The binder covers a patch of helix, loop and strand on an NlpC/P60 domain-containing protein from Micrococcaceae. It is an 80-residue minibinder that meets this surface with its second and third helices. All structures and outcomes here come from comparing computed models of the interface, and none is measured.

Target sequence: MLAAAYGQLGMTQDCTVLVERALGAAGKPVGDLGPRQFLNHGTVVGDPQPGDMVVQSGHVGIYAGNGQVISSGMNGANQTVVHPLSWLTATGGVTFVRA

Starting binder: SLSEEEKKERMEKVFKEASKELRSRLQSYLDQGLSDEEFAKKMNEAAAKYGKLVRKYKSEEAAEKFGKIYAEYAEKKAAQ

Co-folded model of the target and the binder:
Amino acid sequence: MLAAAYGQLGMTQDCTVLVERALGAAGKPVGDLGPRQFLNHGTVVGDPQPGDMVVQSGHVGIYAGNGQVISSGMNGANQTVVHPLSWLTATGGVTFVRA
Amino acid sequence: SLSEEEKKERMEKVFKEASKELRSRLQSYLDQGLSDEEFAKKMNEAAAKYGKLVRKYKSEEAAEKFGKIYAEYAEKKAAQ
Repeated sequence: MLAAAYGQLGMTQDCTVLVERALGAAGKPVGDLGPRQFLNHGTVVGDPQPGDMVVQSGHVGIYAGNGQVISSGMNGANQTVVHPLSWLTATGGVTFVRA
Repeated sequence: SLSEEEKKERMEKVFKEASKELRSRLQSYLDQGLSDEEFAKKMNEAAAKYGKLVRKYKSEEAAEKFGKIYAEYAEKKAAQ
């Protein structure tokens, strides 16, 4: 999960594409999913670890550890970037899911 | 015109040099003692630059190689 997410840094893509590609690289291929559907592709956890999915109703990313997340769709160019978890928690609740 | 083997050799040379430059760049950021947020911003800038190279050559191998470098330096930063 995590290494695959870092391999996508700088790519232009939707937030779900990032996580779908990371799941595929981890041997868990999925179809075209909306963000909330990722809740069904692992176990909900209370304490996130690097590589866990960070799920919101309208967004999904990959936890990078140390309060940071790898996401696509966070800027106008949809570039895959590392950003603070607080960018997501400021917009609403997050759920951590371990694939 | 170039053969497929010559095109591959040129691409591998380009990515080998780019990996060396990327490592040097990320090491420089570590040495500056940046905050976690500032380091992430610098890594994002590097990724934008080197992501263009990956897209130009459509090389999944290069993307994976750069990804390992990013992950390595993120771990080093977290250990500071």

Each mutant is made from, and compared with, the reference: the best design so far. Edits are always to the binder.

Binder Asp36 hydrogen-bonds to target Asn66 and, through a backbone bond, to Gln68, while binder Ala63 grazes target Gly7 and Met11. Does changing aspartate 36 to leucine and alanine 63 to serine bring stronger binding?

Prediction: Yes, much stronger, and this mutant becomes the reference. Leu36 trades the hydrogen bonds for packing on target Gln68, and Ser63 hydrogen-bonds to the backbone of target Gly7. Removing a charge from the interface may help, but neither edit is tested alone.

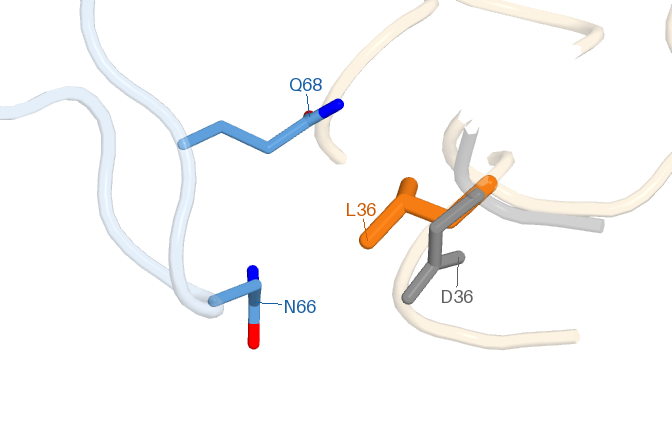
Aspartate 36 to leucine near target Asn66 and Gln68, with the old side chain gray, the new one orange and target residues blue. Throughout, dashed lines are the polar contacts of just the one model drawn; a bond that most other predictions lack is treated as absent in the text.

Gly51, in the binder's second helix, has no lasting contact with the target. Is glycine 51 to serine worth synthesizing for tighter binding?

Prediction: Yes, likely worth it, and Ser51 joins the reference. It rests on target Gly10 and hydrogen-bonds to its backbone, while binder Arg55 loses its own bond there. A short serine probably holds this loop more steadily than a long, flexible arginine.

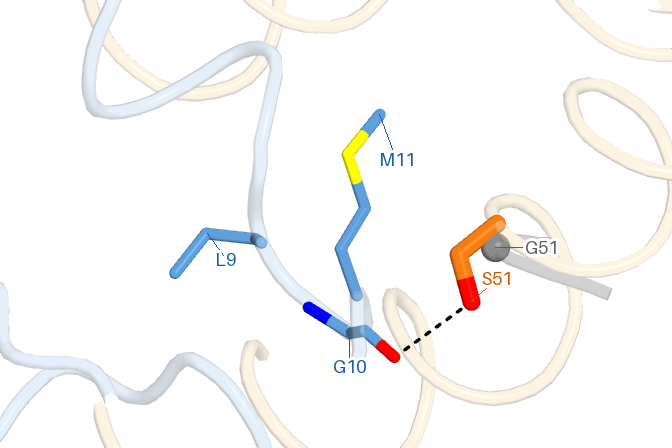
Glycine 51 to serine beside target Leu9, Gly10 and Met11.

Binder Met43 and Ala47, a helical turn apart, both lie against target Leu9. Is the interaction likely to be reinforced by methionine 43 to isoleucine with alanine 47 to tryptophan?

Prediction: No, it is likely badly undermined. The model finds no reliable placement for the binder. Tryptophan may be too large for the space beside Leu9, though isoleucine could share the blame.

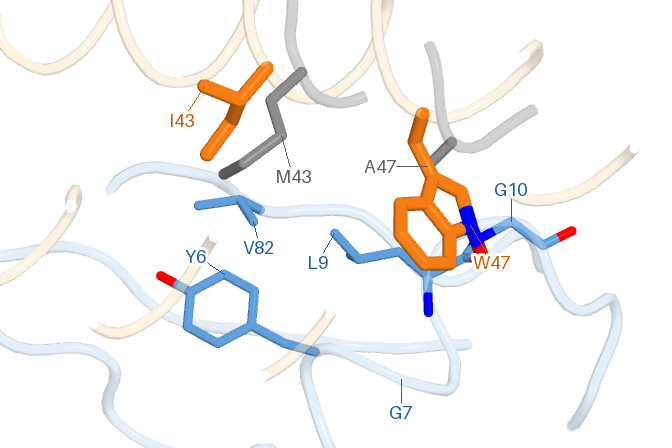
Methionine 43 to isoleucine and alanine 47 to tryptophan near target Tyr6, Leu9, Gly10 and Val82.

Binder Leu36 rests on target Gln68, and Gly67, in the third helix, brushes target Ala3, Tyr6 and Gly7. How does leucine 36 to alanine with glycine 67 to asparagine fare against the reference?

Prediction: It fares far worse, with no dependable model of the complex. Alanine offers less packing surface, and asparagine may crowd the place where binder and target helices meet. Either could be responsible.

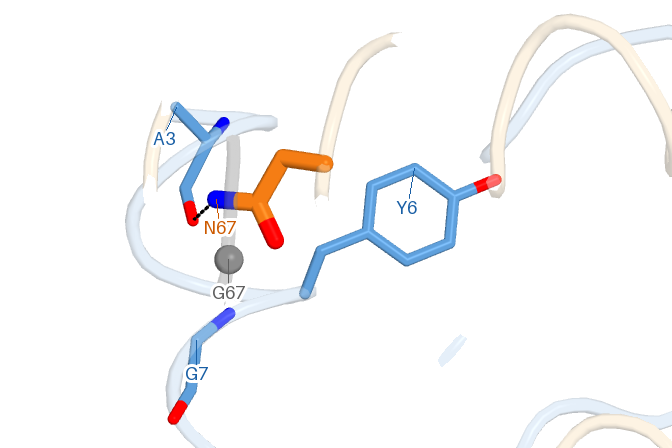
Glycine 67 to asparagine facing target Ala3, Tyr6 and Gly7.

Met11, in the binder's first helix, makes no steady target contact. Binder Asn44 touches target Val81 and hydrogen-bonds to the backbone of Val82. Could methionine 11 to isoleucine with asparagine 44 to glutamate weaken the interaction?

Prediction: Yes, it likely weakens it greatly, and the binding arrangement becomes uncertain. Glutamate is longer, charged and unable to donate a hydrogen bond, so it may suit this strand poorly. An effect of Ile11 on the binder's fold cannot be excluded.

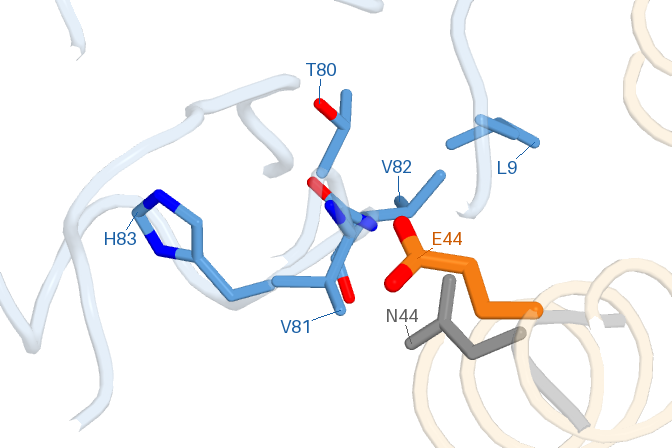
Asparagine 44 to glutamate, laid onto the reference pose, near target Leu9, Val81 and Val82.

Binder Leu36 contacts target Gln68, and binder Ser63 bonds to the backbone of target Gly7. Does leucine 36 to threonine with serine 63 to tyrosine bring stronger binding?

Prediction: No, binding weakens sharply. Thr36 still meets Gln68, and Tyr63 lies on target Met11 without the bond to Gly7. The smaller, more polar threonine or the bulky ring could explain the loss.

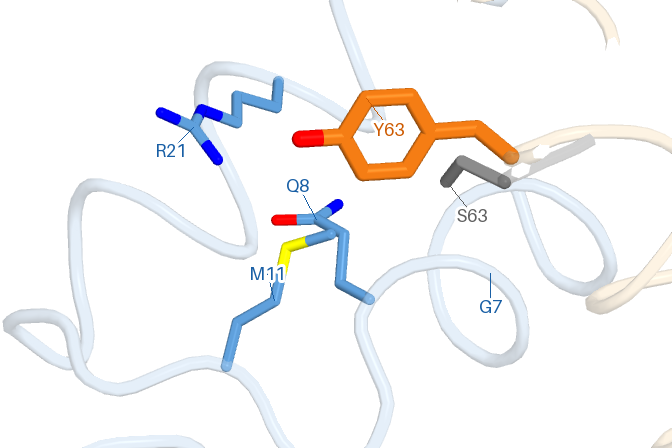
Serine 63 to tyrosine near target Gly7, Gln8, Met11 and Arg21.

Ala40, in the binder's second helix, sits against target Val82. Is alanine 40 to tyrosine worth making for tighter binding?

Prediction: Probably not; binding looks about unchanged. Tyr40 reaches target Gln68 as well as Val82, but binder Leu36, Glu37 and Ala74 lose touch with target Gln68, Pro84 and Tyr6, respectively. The gains and losses seem to cancel.

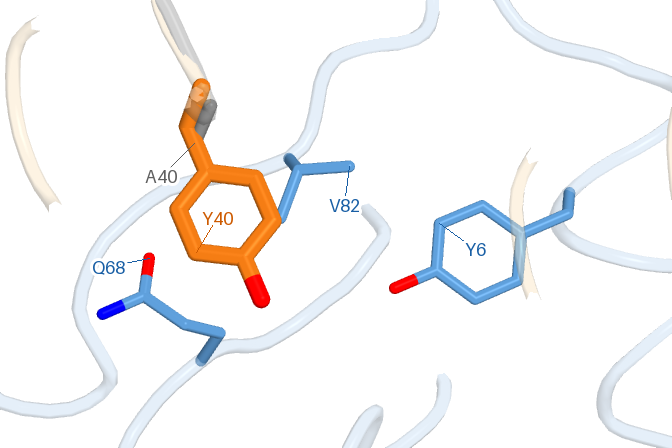
Alanine 40 to tyrosine with target Tyr6, Gln68 and Val82.

Binder Asn44 holds the target strand at Val81 and Val82, while binder Gly67 skims target Ala3, Tyr6 and Gly7. Are asparagine 44 to leucine and glycine 67 to leucine together likely to reinforce the interaction?

Prediction: No, they likely undermine it severely, leaving no trustworthy pose. A leucine side chain cannot make the hydrogen bond to Val82, and at 67 it may push the helices apart. The two effects cannot be separated.

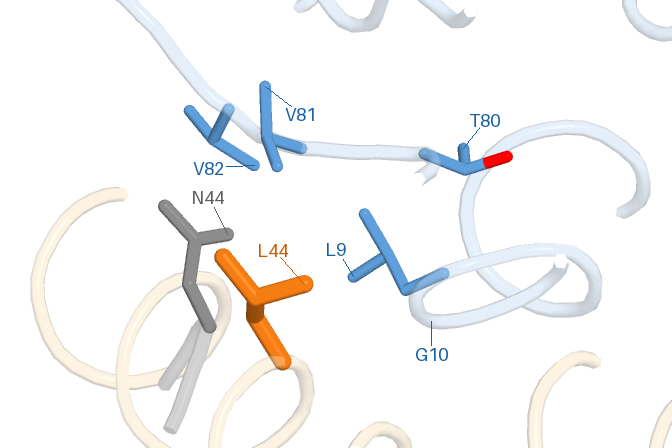
Asparagine 44 to leucine near target Leu9, Val81 and Val82.

Binder Gly67 only lightly touches target Ala3, Tyr6 and Gly7. How does glycine 67 to glutamate compare with the reference?

Prediction: It fares far worse, and the binder cannot be placed with confidence. This edit alone is enough. Since the mutants carrying asparagine and leucine here do as poorly, the light contact probably reflects a close approach with little room for a side chain.

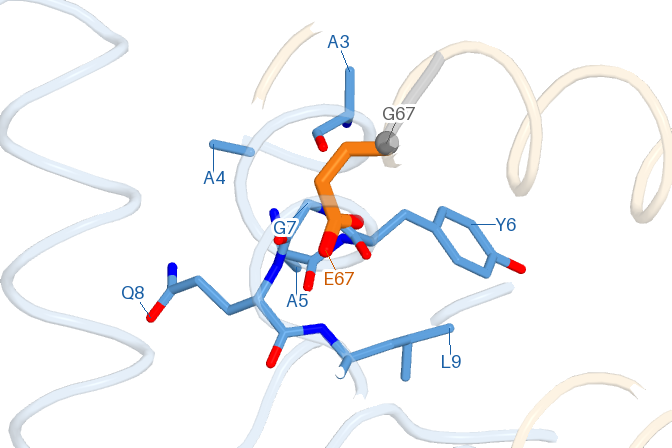
Glycine 67 to glutamate, laid onto the reference pose, along the target stretch from Ala3 to Leu9.

Binder Met43 and Ala47 share contact with target Leu9. Could methionine 43 to tryptophan with alanine 47 to phenylalanine weaken the interaction?

Prediction: Yes, likely by a wide margin. No convincing complex emerges. Although aromatic rings often suit a leucine partner, two of them probably overfill this space.

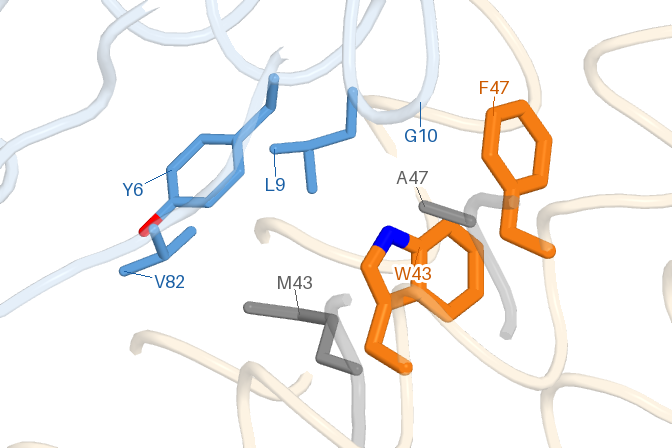
Methionine 43 to tryptophan and alanine 47 to phenylalanine, laid onto the reference pose, near target Tyr6, Leu9, Gly10 and Val82.

The methyl group of binder Ala47 meets target Leu9. Does alanine 47 to leucine bring stronger binding?

Prediction: No, binding becomes far weaker, and the pose is unreliable. Leucine is nonpolar and favors helices, as alanine does, so size is the likely problem. That also fits the mutants with tryptophan and phenylalanine here.

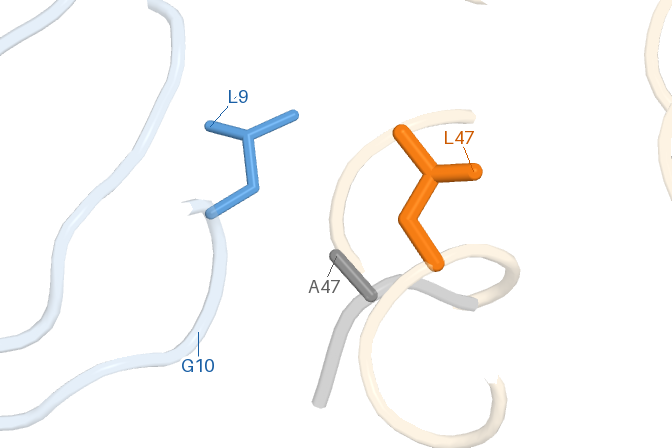
Alanine 47 to leucine beside target Leu9 and Gly10.

Binder Leu36 leans on target Gln68, and binder Ser63 hydrogen-bonds to target Gly7. Is leucine 36 to proline with serine 63 to histidine worth synthesizing?

Prediction: No, it probably binds worse. His63 keeps a bond to the Gly7 backbone and adds contact with target Met11, whereas Pro36 scarcely reaches Gln68. Reduced packing at 36 is a plausible cause, though histidine may contribute.

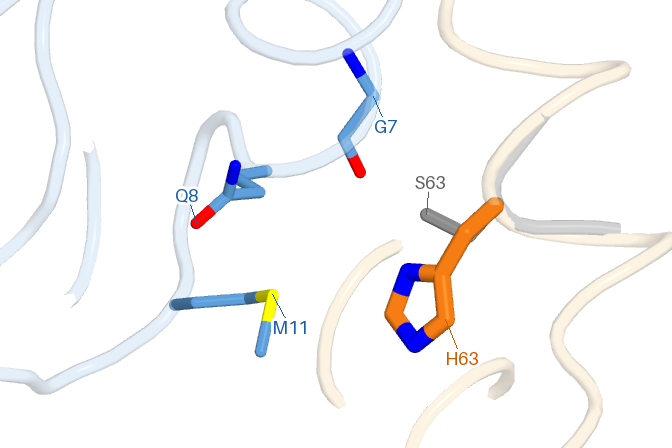
Serine 63 to histidine near target Gly7, Gln8 and Met11.

Ala71, in the binder's third helix, rests on target Tyr6. Is alanine 71 to proline likely to reinforce the interaction?

Prediction: No, it is likely left much as it is. Pro71 keeps the contact with Tyr6, while binder Ala74 loses its own. Proline usually strains a helix, and the contacts do not explain why it is tolerated.

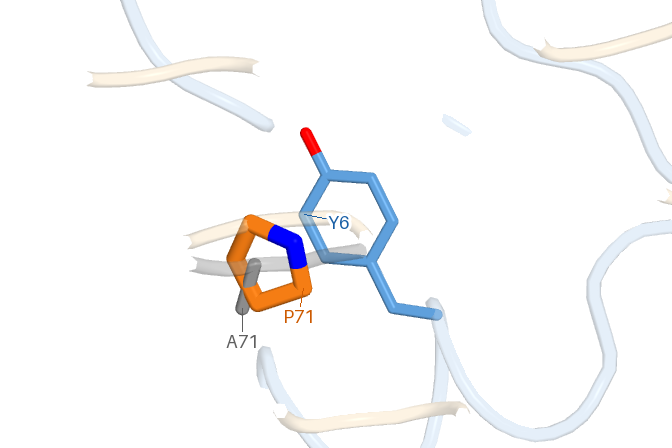
Alanine 71 to proline against target Tyr6.

Binder Leu36 and Glu37 touch target Gln68 and Pro84, respectively. How does leucine 36 to isoleucine with glutamate 37 to alanine fare?

Prediction: It fares about equally, so the reference stays. Ile36 still lies against Gln68, Ala37 loses Pro84, and binder Met43 picks up target Tyr6. Isoleucine seems able to stand in for leucine and the Pro84 contact seems minor, unless the changes offset each other.

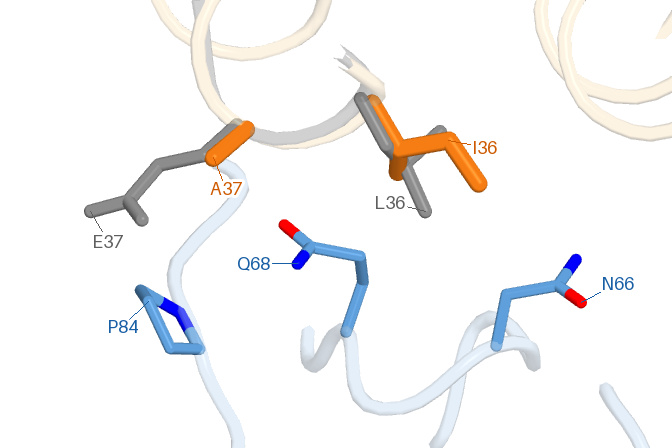
Leucine 36 to isoleucine and glutamate 37 to alanine near target Asn66, Gln68 and Pro84.

Binder Ala47 contacts target Leu9, and binder Ala74 contacts target Tyr6. Could alanine 47 to asparagine with alanine 74 to leucine weaken the interaction?

Prediction: Yes, it likely weakens it greatly, with no well-defined pose. Asparagine, like every replacement tried at 47, is larger than alanine. That may be enough, so little can be concluded about Leu74.

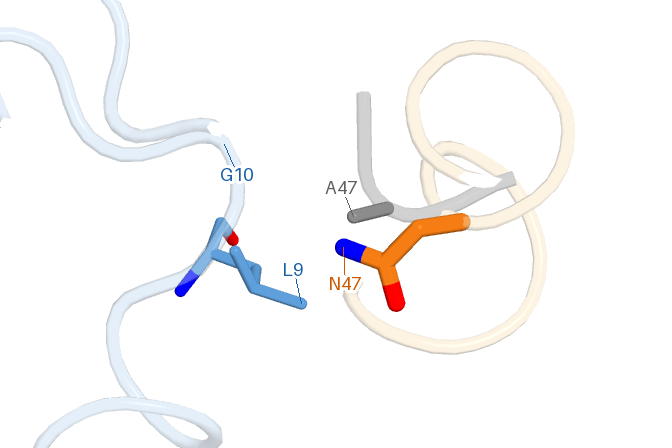
Alanine 47 to asparagine beside target Leu9 and Gly10.

The flexible side chain of binder Met43 lies along target Leu9. Does methionine 43 to phenylalanine bring stronger binding?

Prediction: No, binding weakens markedly. Phe43 touches both target Tyr6 and Leu9, while binder Glu37 loses target Pro84. The contacts alone do not explain so large a drop. Perhaps a slender methionine adapts to this space better than a ring or a branched chain.

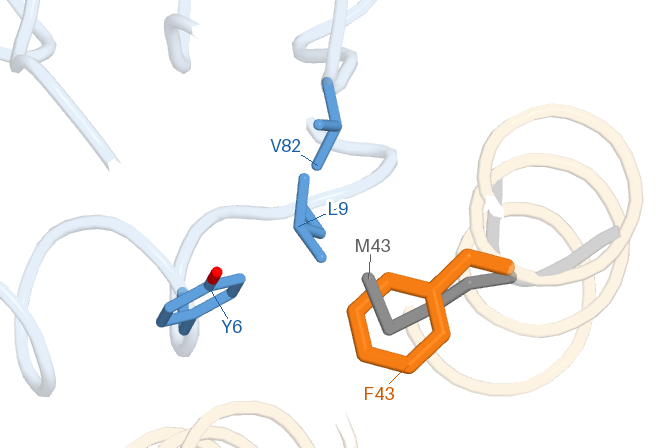
Methionine 43 to phenylalanine among target Tyr6, Leu9 and Val82.

Binder Ser63 bonds to the backbone of target Gly7, and binder Ala71 touches target Tyr6. Is serine 63 to alanine with alanine 71 to leucine worth synthesizing?

Prediction: Yes, likely worth it, and this mutant becomes the reference. The restored Ala63 gives up the hydrogen bond and only skims target Gly7 and Met11, while Leu71 spreads across target Leu2, Ala3 and Tyr6. Broader nonpolar packing is a plausible reason, although neither edit is isolated.

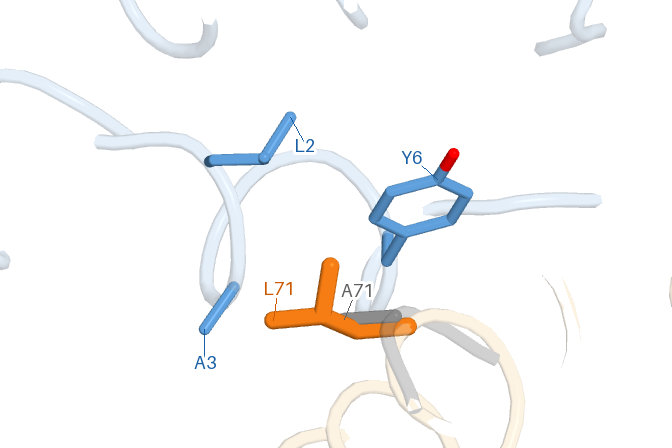
Alanine 71 to leucine with target Leu2, Ala3 and Tyr6.

Binder Ala40 makes a small nonpolar contact with target Val82. Is alanine 40 to aspartate likely to reinforce the interaction?

Prediction: No, it is likely undermined severely. The binder shifts, Asp40 finds no steady partner, and binder Glu37 and Met43 lose target Pro84 and Leu9. Since tyrosine is tolerated here, charge beside the valine is a likelier cause than size.

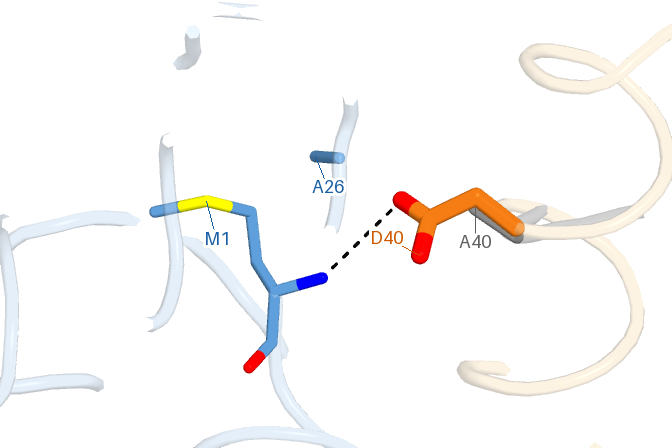
Alanine 40 to aspartate near target Met1 and Ala26, with the reference binder laid onto the mutant's pose.

The best design overall carries aspartate 36 to leucine, glycine 51 to serine and alanine 71 to leucine, with position 63 back at alanine. It has a confidently modelled interface and is predicted to bind far better than the starting design.

Final binder: SLSEEEKKERMEKVFKEASKELRSRLQSYLDQGLSLEEFAKKMNEAAAKYSKLVRKYKSEEAAEKFGKIYLEYAEKKAAQ

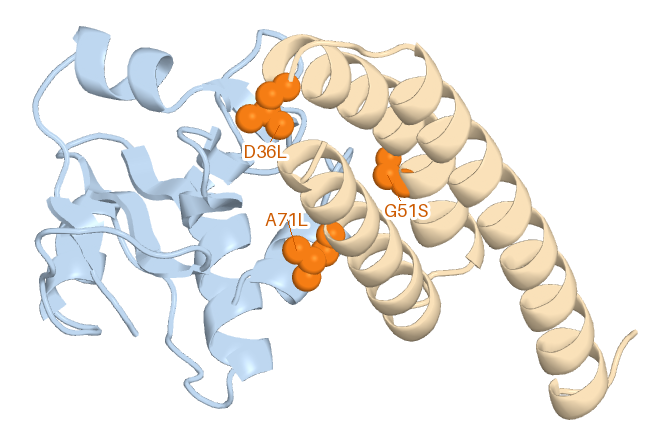
The final complex, with the target pale blue, the binder pale orange and the side chains that differ from the start as orange spheres.

Against this target, the predictions favor nonpolar cover for Tyr6, Leu9 and their neighbors, together with hydrogen bonds to exposed backbone. On the binder's third helix, Tyr70 contacts target Tyr6 and Leu9, Leu71 covers target Leu2, Ala3 and Tyr6, and Ala74 also meets Tyr6. On the second helix, the models favor leucine or isoleucine at 36 against target Gln68, an uncharged residue at 40 against target Val82, and flexible Met43 with small Ala47 against target Leu9. Binder Ser51 and Asn44 bond to the backbones of target Gly10 and Val82, though Asn44 is never tested alone. Hydrogen bonding from binder position 63 appears dispensable.

The predictions argue against anything larger than alanine at binder position 47 or glycine at 67, an aromatic ring at 43, and a negative charge at 40.